# Mutating a nanobody against a MarR-type protein

An aspartate stands out on one helix of this target, a negative charge just a turn away from a greasy leucine. That helix and a second one supply most of the binding site, a band of leucines and valines edged with polar and charged side chains. The target is an HTH MarR-type domain-containing protein from Lactobacillales, and the binder is a nanobody.

Target sequence: MDDIQLFRILGSISRKATTEMNGLVRDLGLDNNLFLYLLRIAENEGLNQVDLSNLLQIDKTTLSRGLKKLEILGYIEKRTGSENKKYKQLFTTIKGSEVANVVANLERDYVNSSLKELNQADKVKLAKILSNIS

Starting nanobody: QVQLQESGGGLVQAGGSLRLSCAASGSIDSGYLLGWYRQAPGKQRELVAVIYGESTVYADSVKGRFTISRDNAKNTVYLQMDSLRPEDTAVYYCNAINVVNPKLDYWGQGTQVTVSS

Modelled complex:
């Protein structure tokens, strides 16, 4: 296996997981990678859009469209901080938190199944190997 | 291979209750995302409720009135519908999708629920 083929395997694994997850969450309105945005907000409540754009490594315009959809669905809300009124912070609503919990459980079980043939030592070694790739 | 069959639909007065059942021909364990959907005449099918493990999500229009549940020993998914309204009138479908192999996506044939005023 050459290095290009190796790198394509990594990409294929990631795309397959995202494709499957988008299918699972479509009826919750979270396809087109919106589930990723919701999960990151639920994990990091209080981040602003710039922080979230950097965390997800996507452009601000793409993120802004996704956040608008999440607001319309009633999953997130924006709040202005009392000390810094120019930066809006992102939070899940009660509804969004309940939906995020379902989606997080789906993601965990998908990932656990995908990794089921790896023991813990293999997972630790793989994580170290991958950390050396930029 | 899973086959789903709904039952428990019928005609009921507004304010009444019904319990829908969805019997599965194969095991539907904790590895399935289970749901109830409905389709009123001239409208698109819409999500009513989903359950995965112990976590549930409901449509806003039914929250507080409907309860989704599962009995793994009986391979059955339920929808308890209380305080029924005429706008709940629809064909109700159950759905089971395997989380680790989502191509395994099963639908029932539907059961009619009619709520009269």
């Amino acid at each position: 296996m050459d290095d290009i083929q190796l790198f394509r395997i990594l990409g294929s694994i990631s795309r397959k997981a995202t494709t499957e997850m988008n299918g699972l969450v479509r009826d919750l309105g979270l396809d087109n990678n919106l589930f990723l945005y919701l999960l990151r907000i639920a994990e990091n409540e209080g981040l602003n859009q710039v922080d979230l754009s950097n965390l997800l490594q996507i452009d601000k315009t793409t993120l802004s469209r996704g956040l608008k959809k999440l607001e319309i669905l009633g999953y997130i809300e924006k709040r202005t901080g009392s000390e810094n009124k120019k930066y809006k912070q992102l939070f899940t609503t009660i509804k969004g938190s309940e939906v995020a919990n379902v989606v997080a459980n789906l993601e965990r079980d998908y990932v656990n199944s995908s990794l089921k043939e790896l023991n813990q030592a293999d997972k630790v070694k793989l994580a170290k190997i991958l950390s050396n790739i930029s | 291979q899973v086959q789903l069959q709904e039952s428990g639909g019928g005609l009921v007065q507004a304010g009444g209750s019904l319990r829908l059942s969805c019997a599965a021909s194969g095991s539907i364990d904790s590895g399935y995302l289970l749901g109830w959907y409905r389709q009123a005449p001239g409208k698109q099918r819409e999500l009513v409720a989903v359950i995965y493990g112990e976590s549930t999500v409901y449509a806003d229009s039914v929250k507080g009135r409907f309860t989704i549940s599962r009995d793994n020993a009986k391979n059955t998914v339920y929808l308890q519908m209380d305080s029924l309204r005429p706008e709940d009138t629809a064909v109700y479908y159950c759905n089971a999708i395997n989380v680790v192999n989502p191509k395994l996506d099963y639908w029932g044939q539907g059961t009619q629920v009619t709520v009269s005023s």

Every structure and binding effect here is computed, not measured. Numbering runs sequentially along each chain, with no antibody scheme. Mutations are always in the nanobody, and each is made on the working design, the best one so far.

## Y52→L

Y52→L is predicted to weaken engagement with the target sharply. In CDR2, Y52 lies against the target's N105, L106 and D109 and hydrogen bonds to D109. With leucine, the nanobody has no reliable pose. Leucine lacks both the ring and the hydroxyl, so either loss could be responsible.

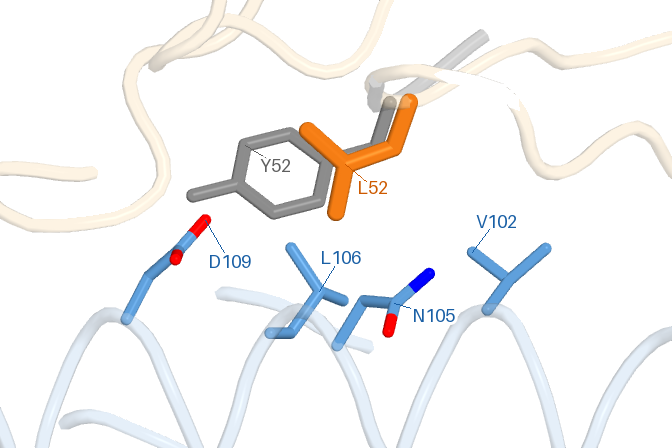
Y52→L beside the target's V102, N105, L106 and D109, with the old side chain in gray, the new one in orange and target residues in blue. In every panel, a dashed line is a polar contact in that particular model; the text goes by what most predictions agree on, which may be fewer bonds.

## V50→P

The V50→P variant is predicted to bind about as well as the working design. Valine and proline both just graze the target's L28 from CDR2. Nearby, the nanobody's L47 gains contact with the target's D27 and L28, while its V57 trades the target's V102 for E98. These shifts seem to even out, and V50 stays.

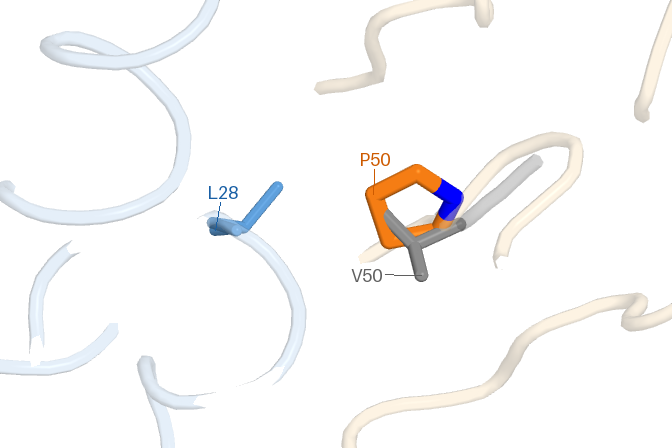
V50→P and the target's L28.

## V100→L

With V100→L, the working design is expected to remain the better binder. This CDR3 position rests on the target's S113 with either side chain, so the contacts don't explain the drop.

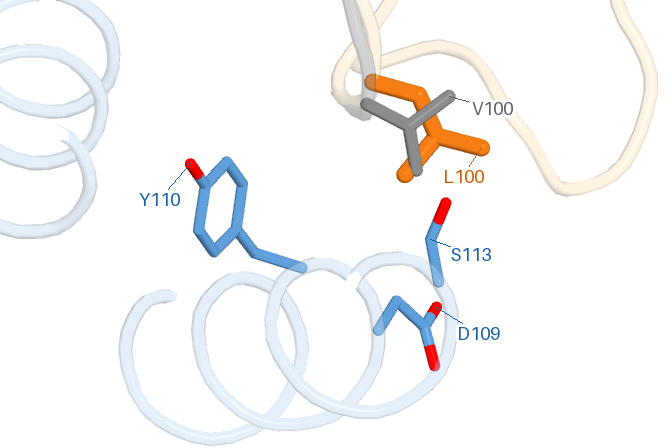
V100→L with the target's D109, Y110 and S113.

## S55→F

In the model, S55→F appears to boost binding. The CDR2 serine touches the target's V102 and hydrogen bonds to N105. Phenylalanine gives up that bond but spreads over N101, V102 and N105. Covering more of the helix probably outweighs an exposed hydrogen bond that water could also supply. F55 joins the working design.

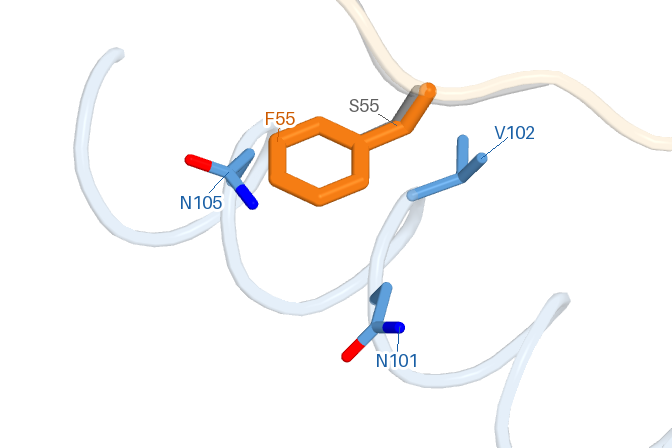
S55→F with the target's N101, V102 and N105.

## V99→W

V99→W likely causes a steep fall in predicted binding. The nanobody's V99, in CDR3, sits against the target's L106, and tryptophan leaves no dependable pose. A double ring may simply be too large for the space valine fills.

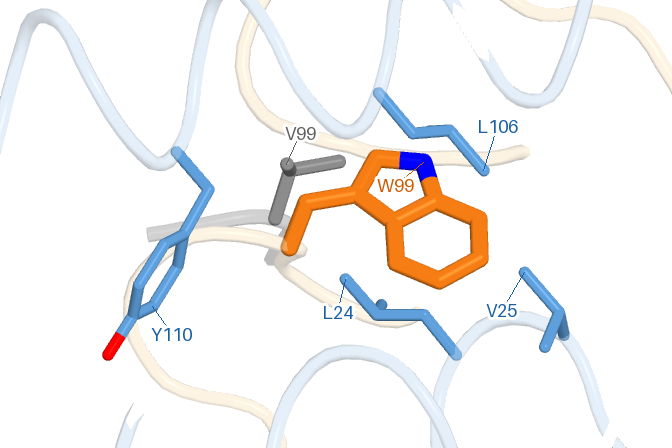
V99→W laid onto the earlier design's pose, with the target's L24, V25, L106 and Y110.

## Y52→F

The Y52→F variant is a far weaker predicted binder than the working design, and the model cannot place it with confidence. Phenylalanine keeps the ring that lies on the target's N105, L106 and D109, and removes only the hydroxyl. That points to the hydrogen bond with D109 as an important part of what tyrosine provides.

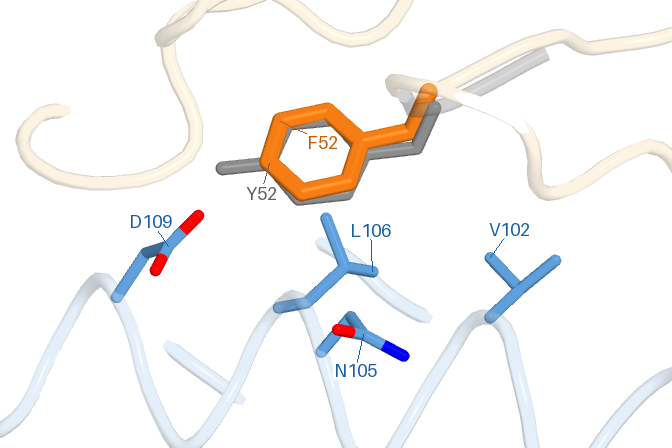
Y52→F laid onto the earlier design's pose, with the target's V102, N105, L106 and D109.

## V50→E

If V50→E goes ahead, predicted binding falls far below that of the working design. Valine's light touch on the target's L28 gives way to no settled pose at all. Since nonpolar proline is tolerated here, the likely problem is a negative charge beside a leucine, with the target's acidic D27 next door.

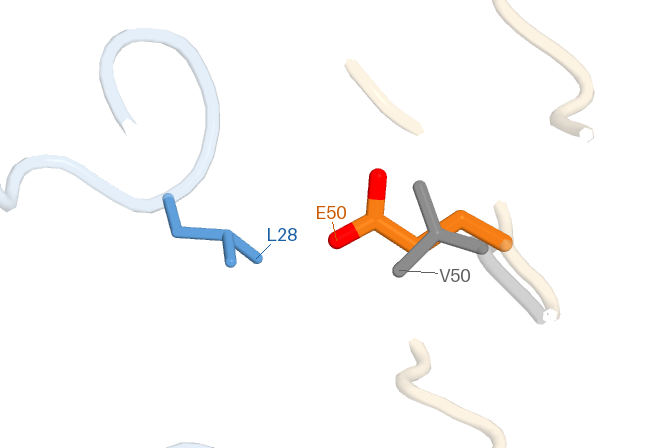
V50→E laid onto the earlier design's pose, with the target's L28.

## L33→T

The calculations suggest that L33→T badly compromises binding. L33 in CDR1 presses against the target's L106. With threonine the nanobody adopts a different pose, in which this residue only brushes the target's V102. Shorter and more polar, threonine probably cannot replace the leucine-to-leucine contact that helps seat the binder.

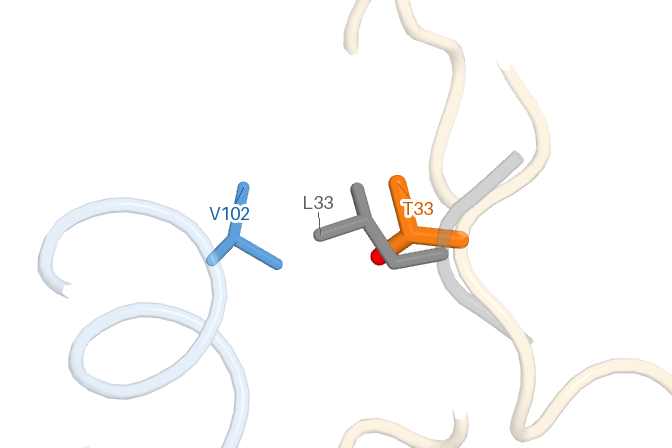
L33→T with the target's V102, showing the old binder laid onto the new pose.

## Y52→R

Predicted engagement fades dramatically with Y52→R. Arginine could in principle form a salt bridge with the target's D109, tyrosine's hydrogen-bond partner, yet no credible pose emerges. The spot seems to need a rigid ring along N105 and L106 with a precisely placed donor at its tip, which a flexible, charged chain imitates poorly.

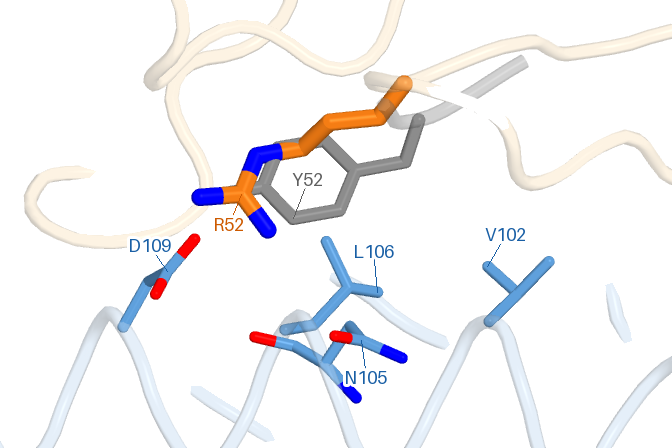
Y52→R laid onto the earlier design's pose, with the target's V102, N105, L106 and D109.

## D105→E

The D105→E variant is about level with the working design in predicted binding. The nanobody's D105, in CDR3, has no lasting contact with the target. The longer glutamate just reaches the target's R26, and the nanobody's V99 picks up the target's L24. Opposite charges that scarcely meet probably add little, and D105 stays.

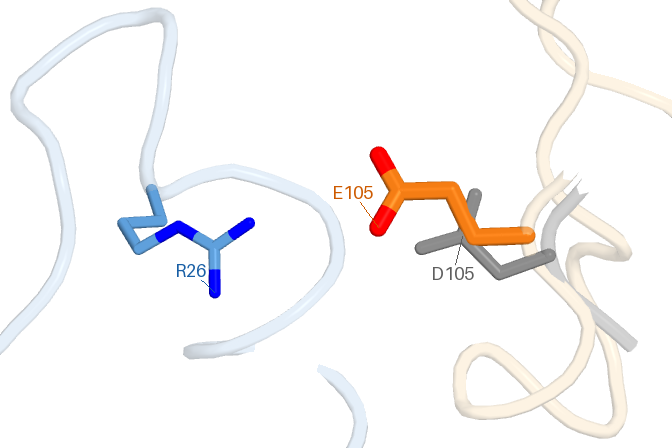
D105→E and the target's R26.

## V99→Y

With V99→Y, the working design is expected to be much the better binder. Valine's contact with the target's L106 is again replaced by an uncertain pose. Tyrosine behaves like tryptophan, which supports the idea that this position has no room for a large ring.

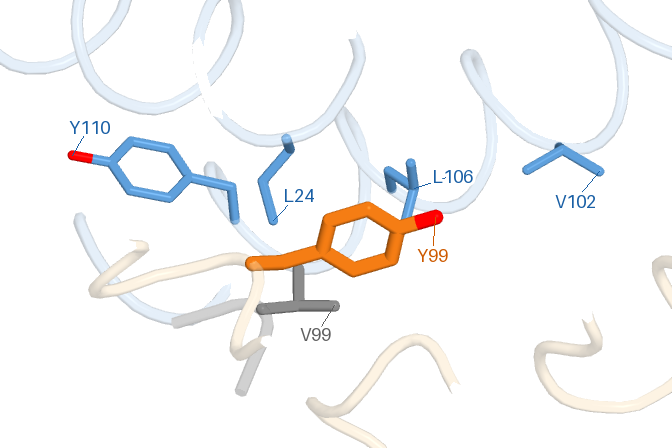
V99→Y laid onto the earlier design's pose, with the target's L24, V102, L106 and Y110.

## V100→L on the F55 background

With F55 present, V100→L appears to cut computed binding severely. Leucine still meets the target's S113, as valine does, but this time the pose shifts. The longer side chain may nudge CDR3 out of place, although the contact itself offers no explanation.

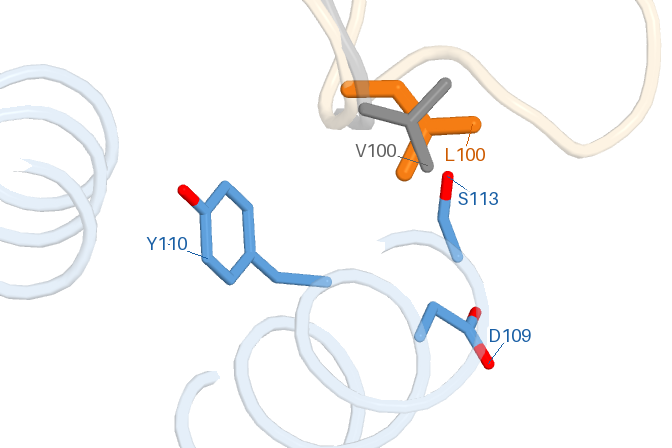
V100→L with the target's D109, Y110 and S113.

## V57→F

V57→F likely strengthens engagement in the modelled complex. In the working design, this CDR2 valine touches the target's L28, V99 and V102. Phenylalanine keeps the first two, lets go of V102 and extends to Y75, K95 and E98. The ring plausibly fills a broader hollow, lined by hydrophobic residues and the carbon stems of the charged ones. F57 is carried forward with F55.

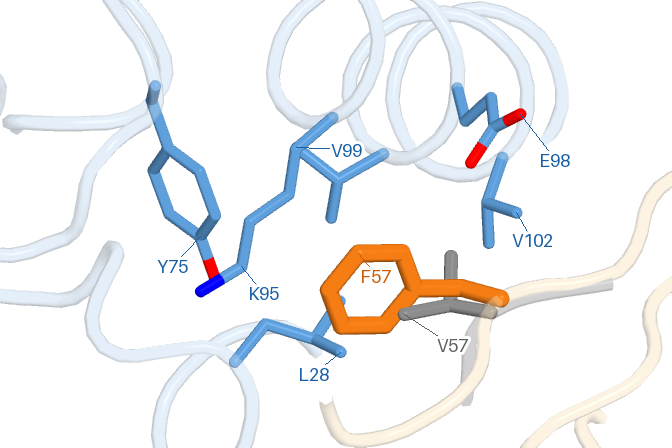
V57→F with the target's L28, Y75, K95, E98, V99 and V102.

## Y52→F on the F55/F57 background

The Y52→F variant is again a much weaker predicted binder than the working design. Without the hydroxyl that bonds to the target's D109, no trustworthy pose is found. The extra packing from the nanobody's F55 and F57 apparently cannot make up for it.

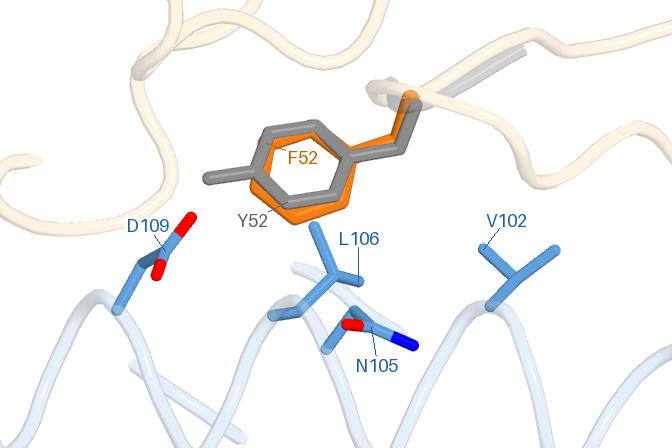
Y52→F laid onto the earlier design's pose, with the target's V102, N105, L106 and D109.

## I97→R

The I97→R variant is expected to outperform the working design. Isoleucine at this CDR3 position leans on the target's L24. Arginine preserves that contact and adds a hydrogen bond to the backbone of G23. Glycine leaves its backbone accessible, so arginine can probably bond there with its tip while its carbon stem does isoleucine's job. R97 enters the working design.

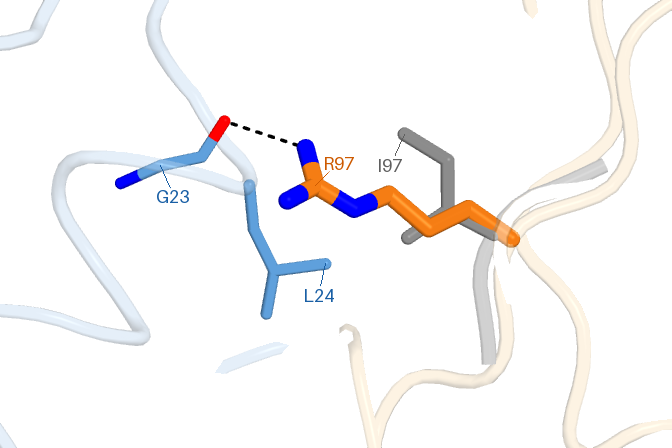
I97→R with the target's G23 and L24.

## V99→Q

According to the model, V99→Q appears to reduce binding. Glutamine leaves the target's L106, contacts L24 and D109, and hydrogen bonds to the backbone of Y110.

The rest of CDR3 adjusts. R97 swaps its bond to the target's G23 for a salt bridge with D27, P102 gains G23, and V100 loses S113. The new polar contacts seem not to repay what is lost. Together with the aromatic variants, this suggests that the nanobody's position 99 suits a compact, nonpolar residue.

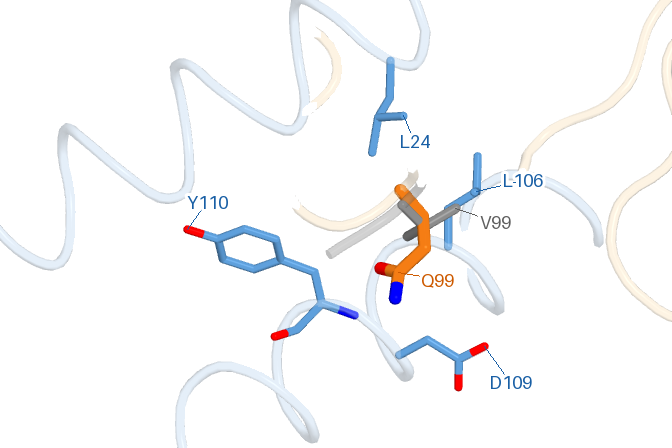
V99→Q with the target's L24, L106, D109 and Y110.

## F55→L

With F55→L, predicted engagement holds roughly steady. Leucine covers the target's N101, V102 and N105 just as phenylalanine does. The earlier gain over serine therefore probably comes from hydrophobic bulk and does not require a ring. F55 stays.

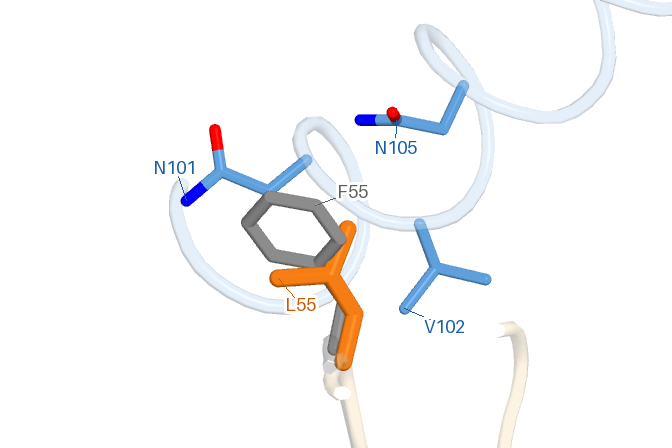
F55→L with the target's N101, V102 and N105.

## The resulting design

The best design overall is S55→F/V57→F/I97→R. It has a confidently modelled interface and is predicted to bind far better than the starting nanobody.

Final nanobody: QVQLQESGGGLVQAGGSLRLSCAASGSIDSGYLLGWYRQAPGKQRELVAVIYGEFTFYADSVKGRFTISRDNAKNTVYLQMDSLRPEDTAVYYCNARNVVNPKLDYWGQGTQVTVSS

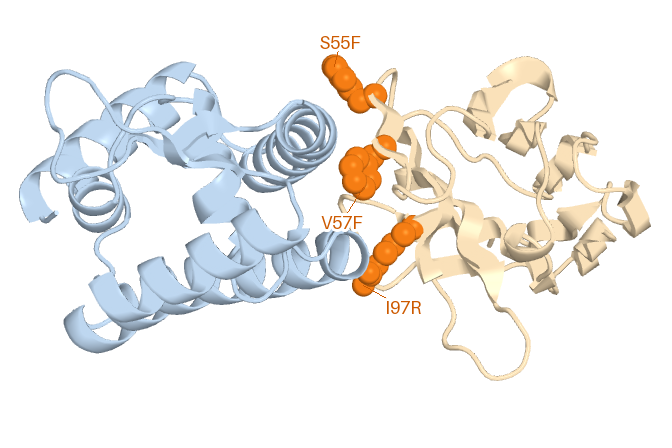
The whole final complex, with the target in pale blue, the nanobody in pale orange and the side chains that differ from the start as orange spheres.

## What this target wants from a binder

The predictions favor a closely fitted core around the target's L106 and D109. On the nanobody, that means tyrosine at 52, with its hydroxyl bonded to D109, and leucine at 33 and valine at 99 against L106. Valine is also preferred at 100, facing the target's S113.

Around that core, the predictions reward longer reach. Position 55 takes a sizeable hydrophobic residue, phenylalanine or leucine, over the target's N101, V102 and N105. Position 57 benefits from phenylalanine near the target's L28 and Y75, and position 97 from arginine, which combines packing on L24 with a backbone bond to G23.

Other modelled contacts round out the interface, though no mutation tests them. The nanobody's Y37 hydrogen bonds to the target's D27, its D60 and K63 form salt bridges with K95 and E98 respectively, and its P102 rests on E20 and L24.

The predictions argue against replacing the nanobody's Y52, even with phenylalanine, and against large rings or glutamine at 99, threonine at 33, leucine at 100 and a negative charge at 50.